Mutating a nanobody against an R3H domain-containing protein

The target was an R3H domain-containing protein from Acidobacteriota, possibly a single domain of it.

Target sequence: MSNAKKYTVEAYGPRIEQFLGDLVAKAGLELGFTVTPGVSLHPEIENPELMVKFTGKDIDMLLENRAELMLALEHLTLELLRVPSEEHSLVCFDANDYRLLRMEELRLSALAAAERVKKTGEPFRFSPMTSRERRIVHMALRGETELTSESFGTGPTRQVVIYLAGQPKPNIPLLPAPPPRRPFGAPPTERSRDERGDRDRRDRGPRRGPRPRRDE

Starting nanobody, numbered sequentially along the chain: EVQLVESGGGLVQAGGSLRLFCAASGFIFDLYNMAWLRQAPGKRREWVADIRIDGSTNYADSVKDRFTISRDNAKNTVSLQMNSLKPEDTAIYFCARRLNIAIPLTPGNLWLLTYWGQGTQVTVSS

Folding the sequences together gives this model.
Amino acid sequence: MSNAKKYTVEAYGPRIEQFLGDLVAKAGLELGFTVTPGVSLHPEIENPELMVKFTGKDIDMLLENRAELMLALEHLTLELLRVPSEEHSLVCFDANDYRLLRMEELRLSALAAAERVKKTGEPFRFSPMTSRERRIVHMALRGETELTSESFGTGPTRQVVIYLAGQPKPNIPLLPAPPPRRPFGAPPTERSRDERGDRDRRDRGPRRGPRPRRDE
Amino acid sequence: EVQLVESGGGLVQAGGSLRLFCAASGFIFDLYNMAWLRQAPGKRREWVADIRIDGSTNYADSVKDRFTISRDNAKNTVSLQMNSLKPEDTAIYFCARRLNIAIPLTPGNLWLLTYWGQGTQVTVSS
Repeated sequence: MSNAKKYTVEAYGPRIEQFLGDLVAKAGLELGFTVTPGVSLHPEIENPELMVKFTGKDIDMLLENRAELMLALEHLTLELLRVPSEEHSLVCFDANDYRLLRMEELRLSALAAAERVKKTGEPFRFSPMTSRERRIVHMALRGETELTSESFGTGPTRQVVIYLAGQPKPNIPLLPAPPPRRPFGAPPTERSRDERGDRDRRDRGPRRGPRPRRDE
Repeated sequence: EVQLVESGGGLVQAGGSLRLFCAASGFIFDLYNMAWLRQAPGKRREWVADIRIDGSTNYADSVKDRFTISRDNAKNTVSLQMNSLKPEDTAIYFCARRLNIAIPLTPGNLWLLTYWGQGTQVTVSS
């Protein structure tokens, strides 16, 4: 007895191909893609039923800035397909094994941060990251009985903090909303990354105040 | 939070020198290869140099023998010494971080650079 997959190439492939094909062509991007059944290499993290894999000259634009464009295309496609938010991990986009490489980066960072917290006693705060990325960090730390890992904040500001078990919960200031992203491929603007670092209530002032970290 | 803050840019005459600095925070610096990128007006970002955690370095052909990348793990800094500057070196220079993996940086795989800073302007006048 097996569970039938909801997101199949037969049921969803033509719609994905039409939407992405039209979008890629109109944007002038030199990208191809294929829609294939999902492969669950790390079932503790995700079990995709459907994968969209990109190829072409513009892969570097797609994957730049932690795959910002690829993740945007993924989100738009999921909205087109009316995929409920709790099922978003069942339809995944990838190129050049980015998802695997990002997972390994996060695992190494989590383990190194864990050792630093155990050695120093000081909490470590990762930059805001996606829910998939936060899950990767939590799963990497699941055997660390000396530590507590918790997610703080909401939406785009949600971040993981690790600290010694048995210590009081750290005082975690809320991060300001991130600044508007510049269009992909556009030259940098003066209001780019600095605005996301210093709290929005006072964000028109100098870049003083605490600089929230943006990583891991 | 990852922060990469570049400094040391400015206006310099052709043939001159500048030294750029990058202050890194919010991550375990010793675990990451670091790189410098640049972006000239109207052009895509391009790789300039990288330095791995073991100290080994690699350079784009256009800057080889003129630029030197170095790192100081005690201070969490990366530096780029730029000599014999040309007007073609005019760009915003960015410090960037990547994970320590075996794949060398090339112009075609800059997506391995997961974070970079705001940049510092370098202008080389003729």

All structures and binding effects here were computed, and experiments might show otherwise.

(1) Y32N and L99V gave a binder predicted to be far poorer than the starting design. In CDR1, Y32 had rested against target E105 and hydrogen-bonded to target S109, while L99 in CDR3 also lay against E105. The mutant had no reliable pose. Shorter side chains may have failed to reach this helix, but neither mutation could be blamed alone.

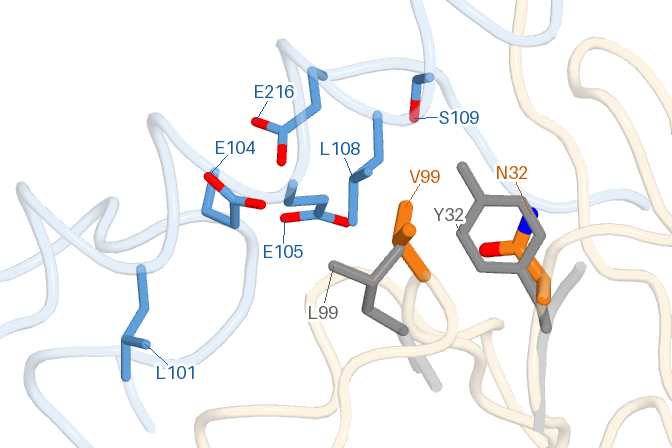
Y32N and L99V near target E105, L108 and S109, with old side chains gray, new ones orange and target residues blue. Each close-up shows one of several predicted models, with close polar atoms joined by dashes; some don't hold up in repeat predictions, and the text doesn't count them.

(2) I28D greatly weakened predicted binding. I28 in CDR1 had nestled against target A112, R116 and F124, and the mutant could not be placed with confidence. Despite the nearby arginine, this patch probably needed a nonpolar partner, since burying a carboxylate is costly.

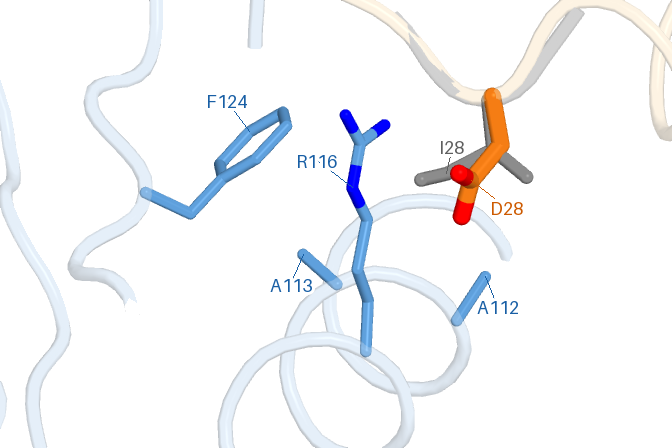
I28D laid onto the earlier pose, beside target A112, A113, R116 and F124.

(3) The F27N, L99K form was predicted to grip the target far less tightly. F27 in CDR1 had only grazed target R116 and F124, and L99 had leaned on target E105. Lysine might have paired with that glutamate, but no dependable pose emerged, leaving the cause uncertain.

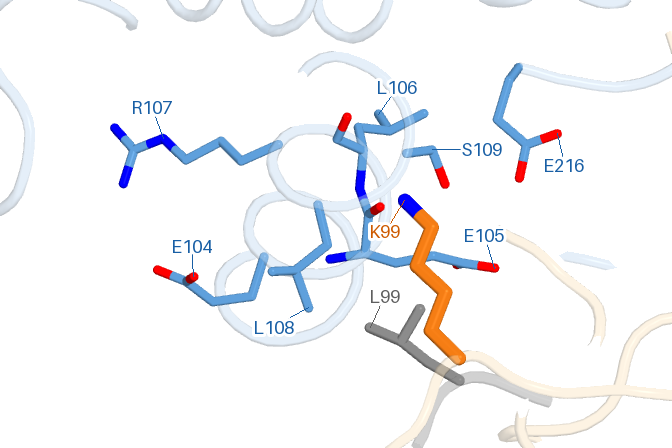
L99K laid onto the earlier pose, near target E104, E105, L108 and S109.

(4) R97N and Y115M, both in CDR3, gave a binder predicted to be on par with the starting design. N97 gave up a salt bridge to target E105 but escaped the like charge of target R102, so the effects may have cancelled. Y115 had packed against target R66, whereas methionine merely brushed target N65. The shifted pose also traded contacts elsewhere, with binder Y32 switching its hydrogen bond from S109 to E105. The starting design was kept.

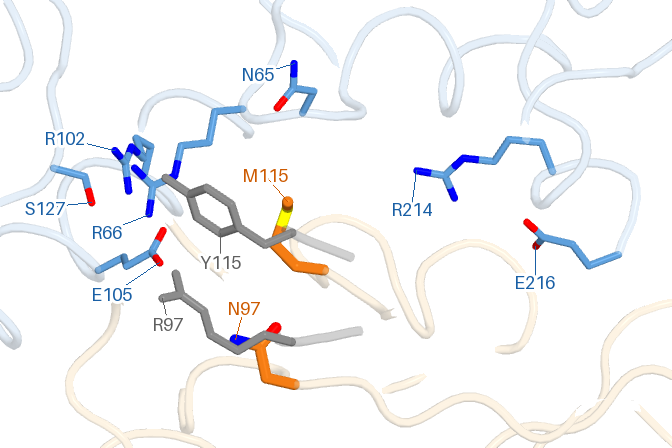
R97N and Y115M near target N65, R66, R102 and E105.

(5) R97K with L99N sharply weakened predicted binding. Lysine kept the charge that had paired with target E105, though with different geometry, while asparagine replaced the nonpolar side chain lying on that glutamate. No trustworthy pose resulted. Losing L99 was a recurring suspect, but it had not been changed alone.

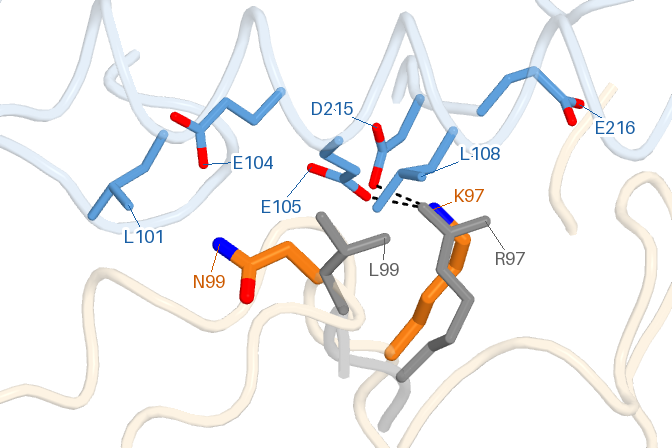
R97K and L99N near target L101, E104, E105 and L108.

(6) The Y115G form was expected to hold the target less tightly. Glycine removed the ring that had lain against target R66, and the pose became uncertain. Since methionine had been tolerated alongside R97N, the position may have needed bulk or backbone restraint more than tyrosine itself.

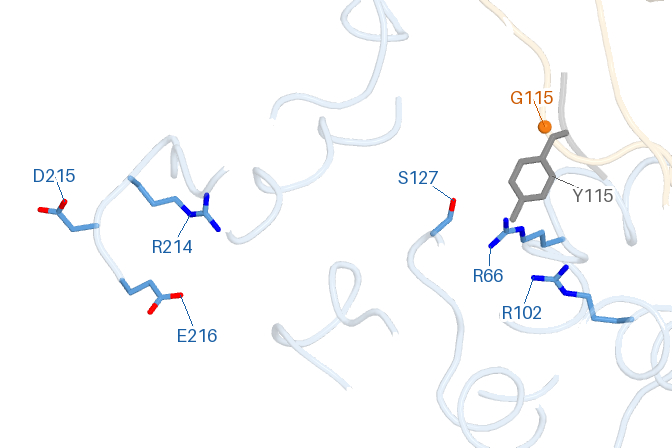
Y115G near target R66, R102 and S127.

(7) R98Q in CDR3 gave a binder predicted to be better than the start, and it became the best design so far. Neither residue touched the target steadily, but the pose shifted and binder Y32 gained a hydrogen bond to target E105. The benefit was presumably indirect, through loop shape or reduced positive charge.

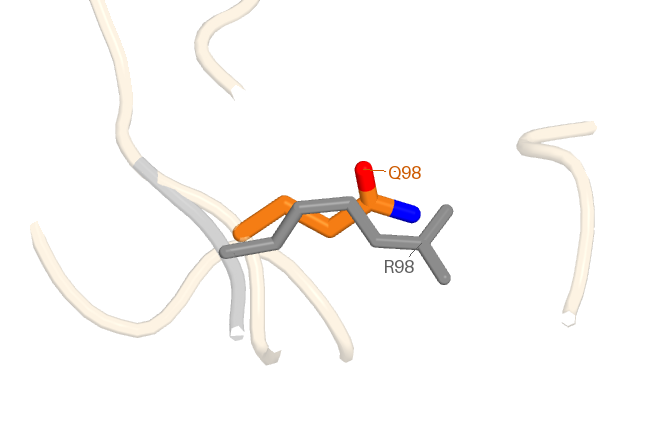
R98Q, with no target residue close enough to be drawn.

(8) F27V with I101L weakened predicted binding relative to the R98Q design. V27 still grazed target R116 but no longer F124, while the new leucine in CDR3 packed against target L101 just as isoleucine had. The pose shifted, but these small contact changes did not explain the loss.

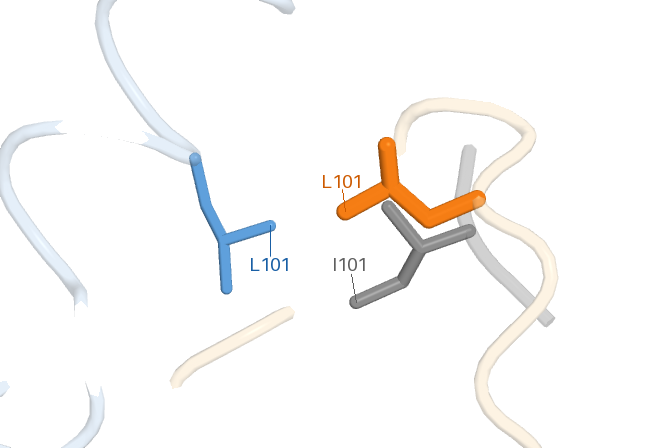
Binder mutation I101L beside target L101.

(9) The T114I form was predicted to grip less tightly. T114 in CDR3 had hydrogen-bonded to target E105 and, through its backbone, to target R66. Isoleucine still packed against R66 but made neither bond in the shifted pose. A new hydrogen bond from binder Y115 to R66 apparently did not compensate.

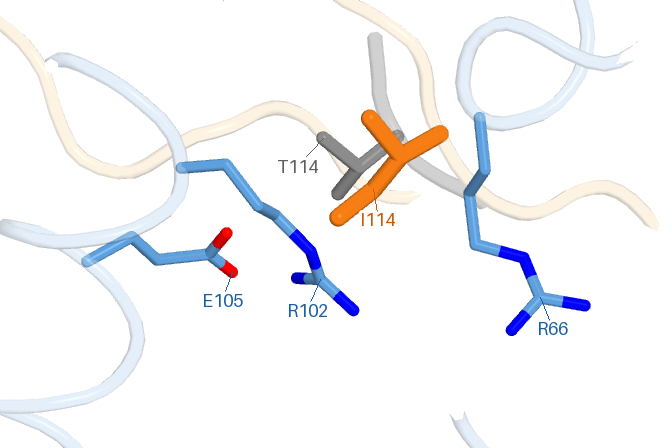
T114I near target R66, R102 and E105.

(10) L99M gave a binder predicted to surpass the best design so far, and was carried forward with R98Q. Leucine had touched only target E105, whereas methionine also reached target Y98, L101 and R102. Its long, flexible, nonpolar chain probably fitted this helical surface more closely. As the pose shifted, binder E1 met target L175 and binder Y32 lost its bond to E105.

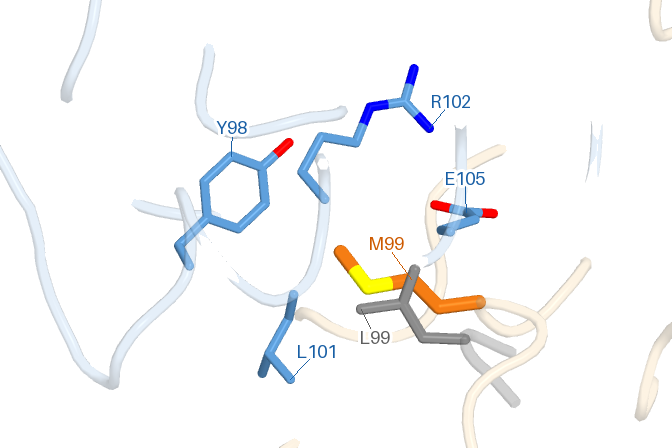
L99M beside target Y98, L101, R102 and E105.

(11) W111H greatly weakened modelled binding. This CDR3 tryptophan had spanned target D60, L63, N96, Y98 and L101, and without it no convincing pose was found. The smaller, more polar histidine probably could not cover so broad a surface.

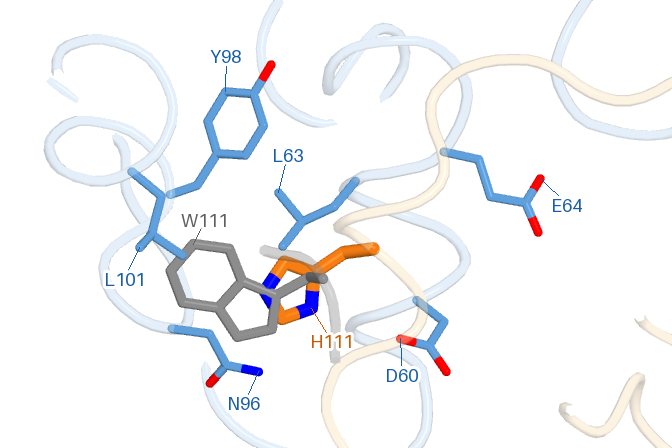
W111H among target D60, L63, E64, N96, Y98 and L101.

(12) The T114Y form was predicted to grip far less tightly. Tyrosine packed against target N65, R66 and R102 and hydrogen-bonded to target R102 and E105. However, threonine's backbone bond to R66 disappeared, as did binder E1's contact with L175. The bulky ring may have displaced the loop, at a cost that its added contacts could not repay.

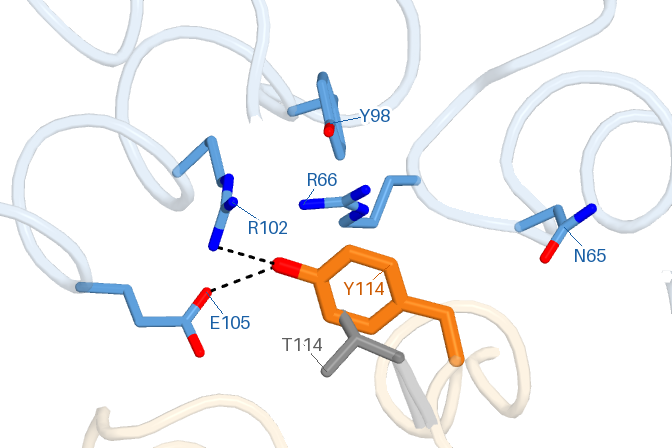
T114Y near target N65, R66, R102 and E105, with the old binder laid onto the new pose.

(13) M99Q gave a binder expected to be far poorer than the best design so far. Glutamine touched and hydrogen-bonded to target E105 but lost methionine's packing against target Y98, L101 and R102. Because the two side chains are similar in size, this suggested that nonpolar contact mattered more here than a hydrogen bond.

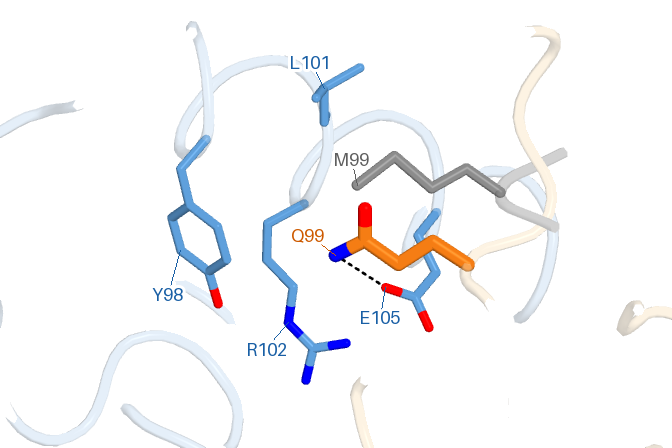
M99Q beside target Y98, L101, R102 and E105.

(14) L110P in CDR3 weakened predicted binding. Proline sat against target D60, which leucine had only skimmed, but the pose moved and binder E1 left target L175. Proline's rigid backbone may have distorted the loop next to binder W111.

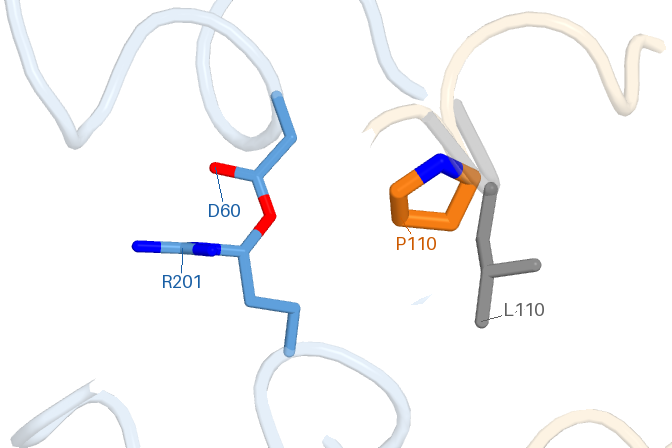
L110P near target D60 and R201, with the old binder laid onto the new pose.

(15) The I28M, Y32I form was predicted to grip about as tightly as the best design so far, and was not kept. M28 retained target A112, R116 and F124 and added A113, while I32 lost tyrosine's hydrogen bond to target S109. Elsewhere, binder N100 gained a backbone bond to target E105, and binder R97 moved clear of target R102. Gains and losses plausibly balanced.

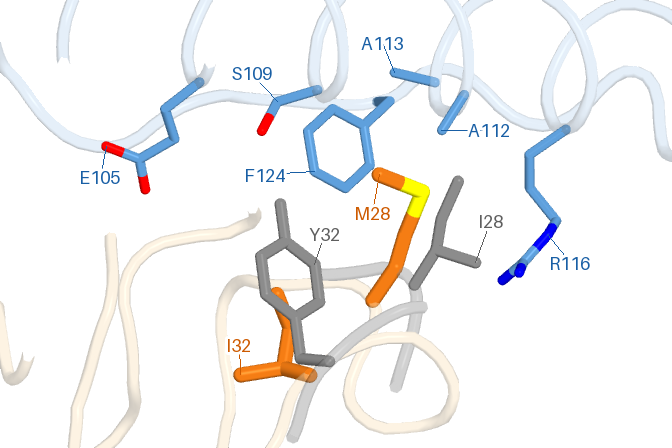
I28M and Y32I near target S109, A112, A113, R116 and F124.

(16) N100F and T114D, both in CDR3, gave a binder predicted to be better than the best design so far, and both were kept. N100 had hydrogen-bonded to target S109. In a different pose, F100 covered target Y98, L101, R102 and E105 and made a backbone bond to E105, leaving binder M99 against Y98 alone. D114 preserved the packing and backbone bond with target R66, whose charge may have suited it, though it lay near the like-charged E105. The aromatic packing was a plausible source of the gain, but neither mutation was tested alone.

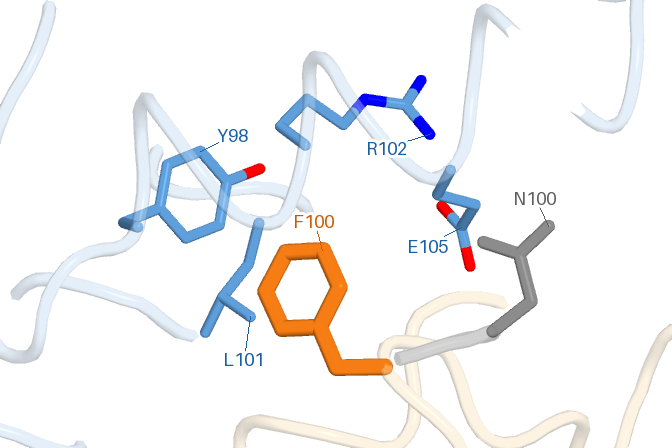
N100F beside target Y98, L101, R102 and E105, with the old binder laid onto the new pose.

The best design overall carried R98Q, L99M, N100F and T114D. It was predicted to bind far better than the start, with a confidently modelled interface.

Final sequence: EVQLVESGGGLVQAGGSLRLFCAASGFIFDLYNMAWLRQAPGKRREWVADIRIDGSTNYADSVKDRFTISRDNAKNTVSLQMNSLKPEDTAIYFCARQMFIAIPLTPGNLWLLDYWGQGTQVTVSS

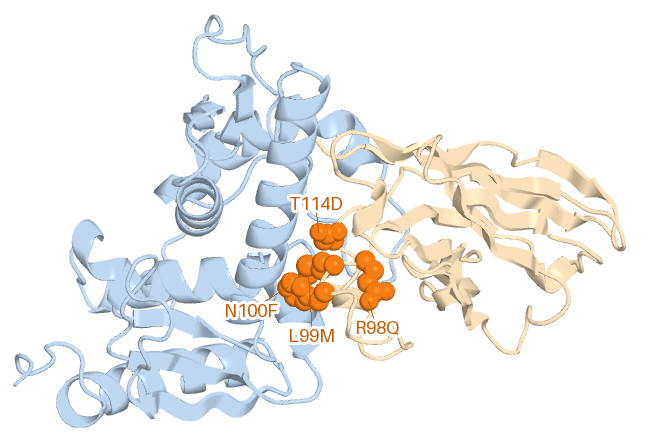
The final complex, with the target pale blue, the binder pale orange and side chains that differ from the start as orange spheres.

For this target, the predictions favored large nonpolar side chains in CDR3: methionine at 99 and phenylalanine at 100 against the target helix from Y98 to E105, and tryptophan at 111 over target D60, L63, E64 and Y98. In CDR1 they favored a nonpolar residue at 28, facing target A112, R116 and F124. Binder Y32 bonded to target S109, but was replaceable in one double mutant. Beside target R66, they favored a small polar residue at 114 that kept the backbone hydrogen bond, and a sizeable side chain at 115. Away from direct contact, glutamine was preferred to arginine at binder position 98. The binder changes to avoid were aspartate at 28, polar residues at 99, proline at 110, histidine at 111, isoleucine or tyrosine at 114, and glycine at 115.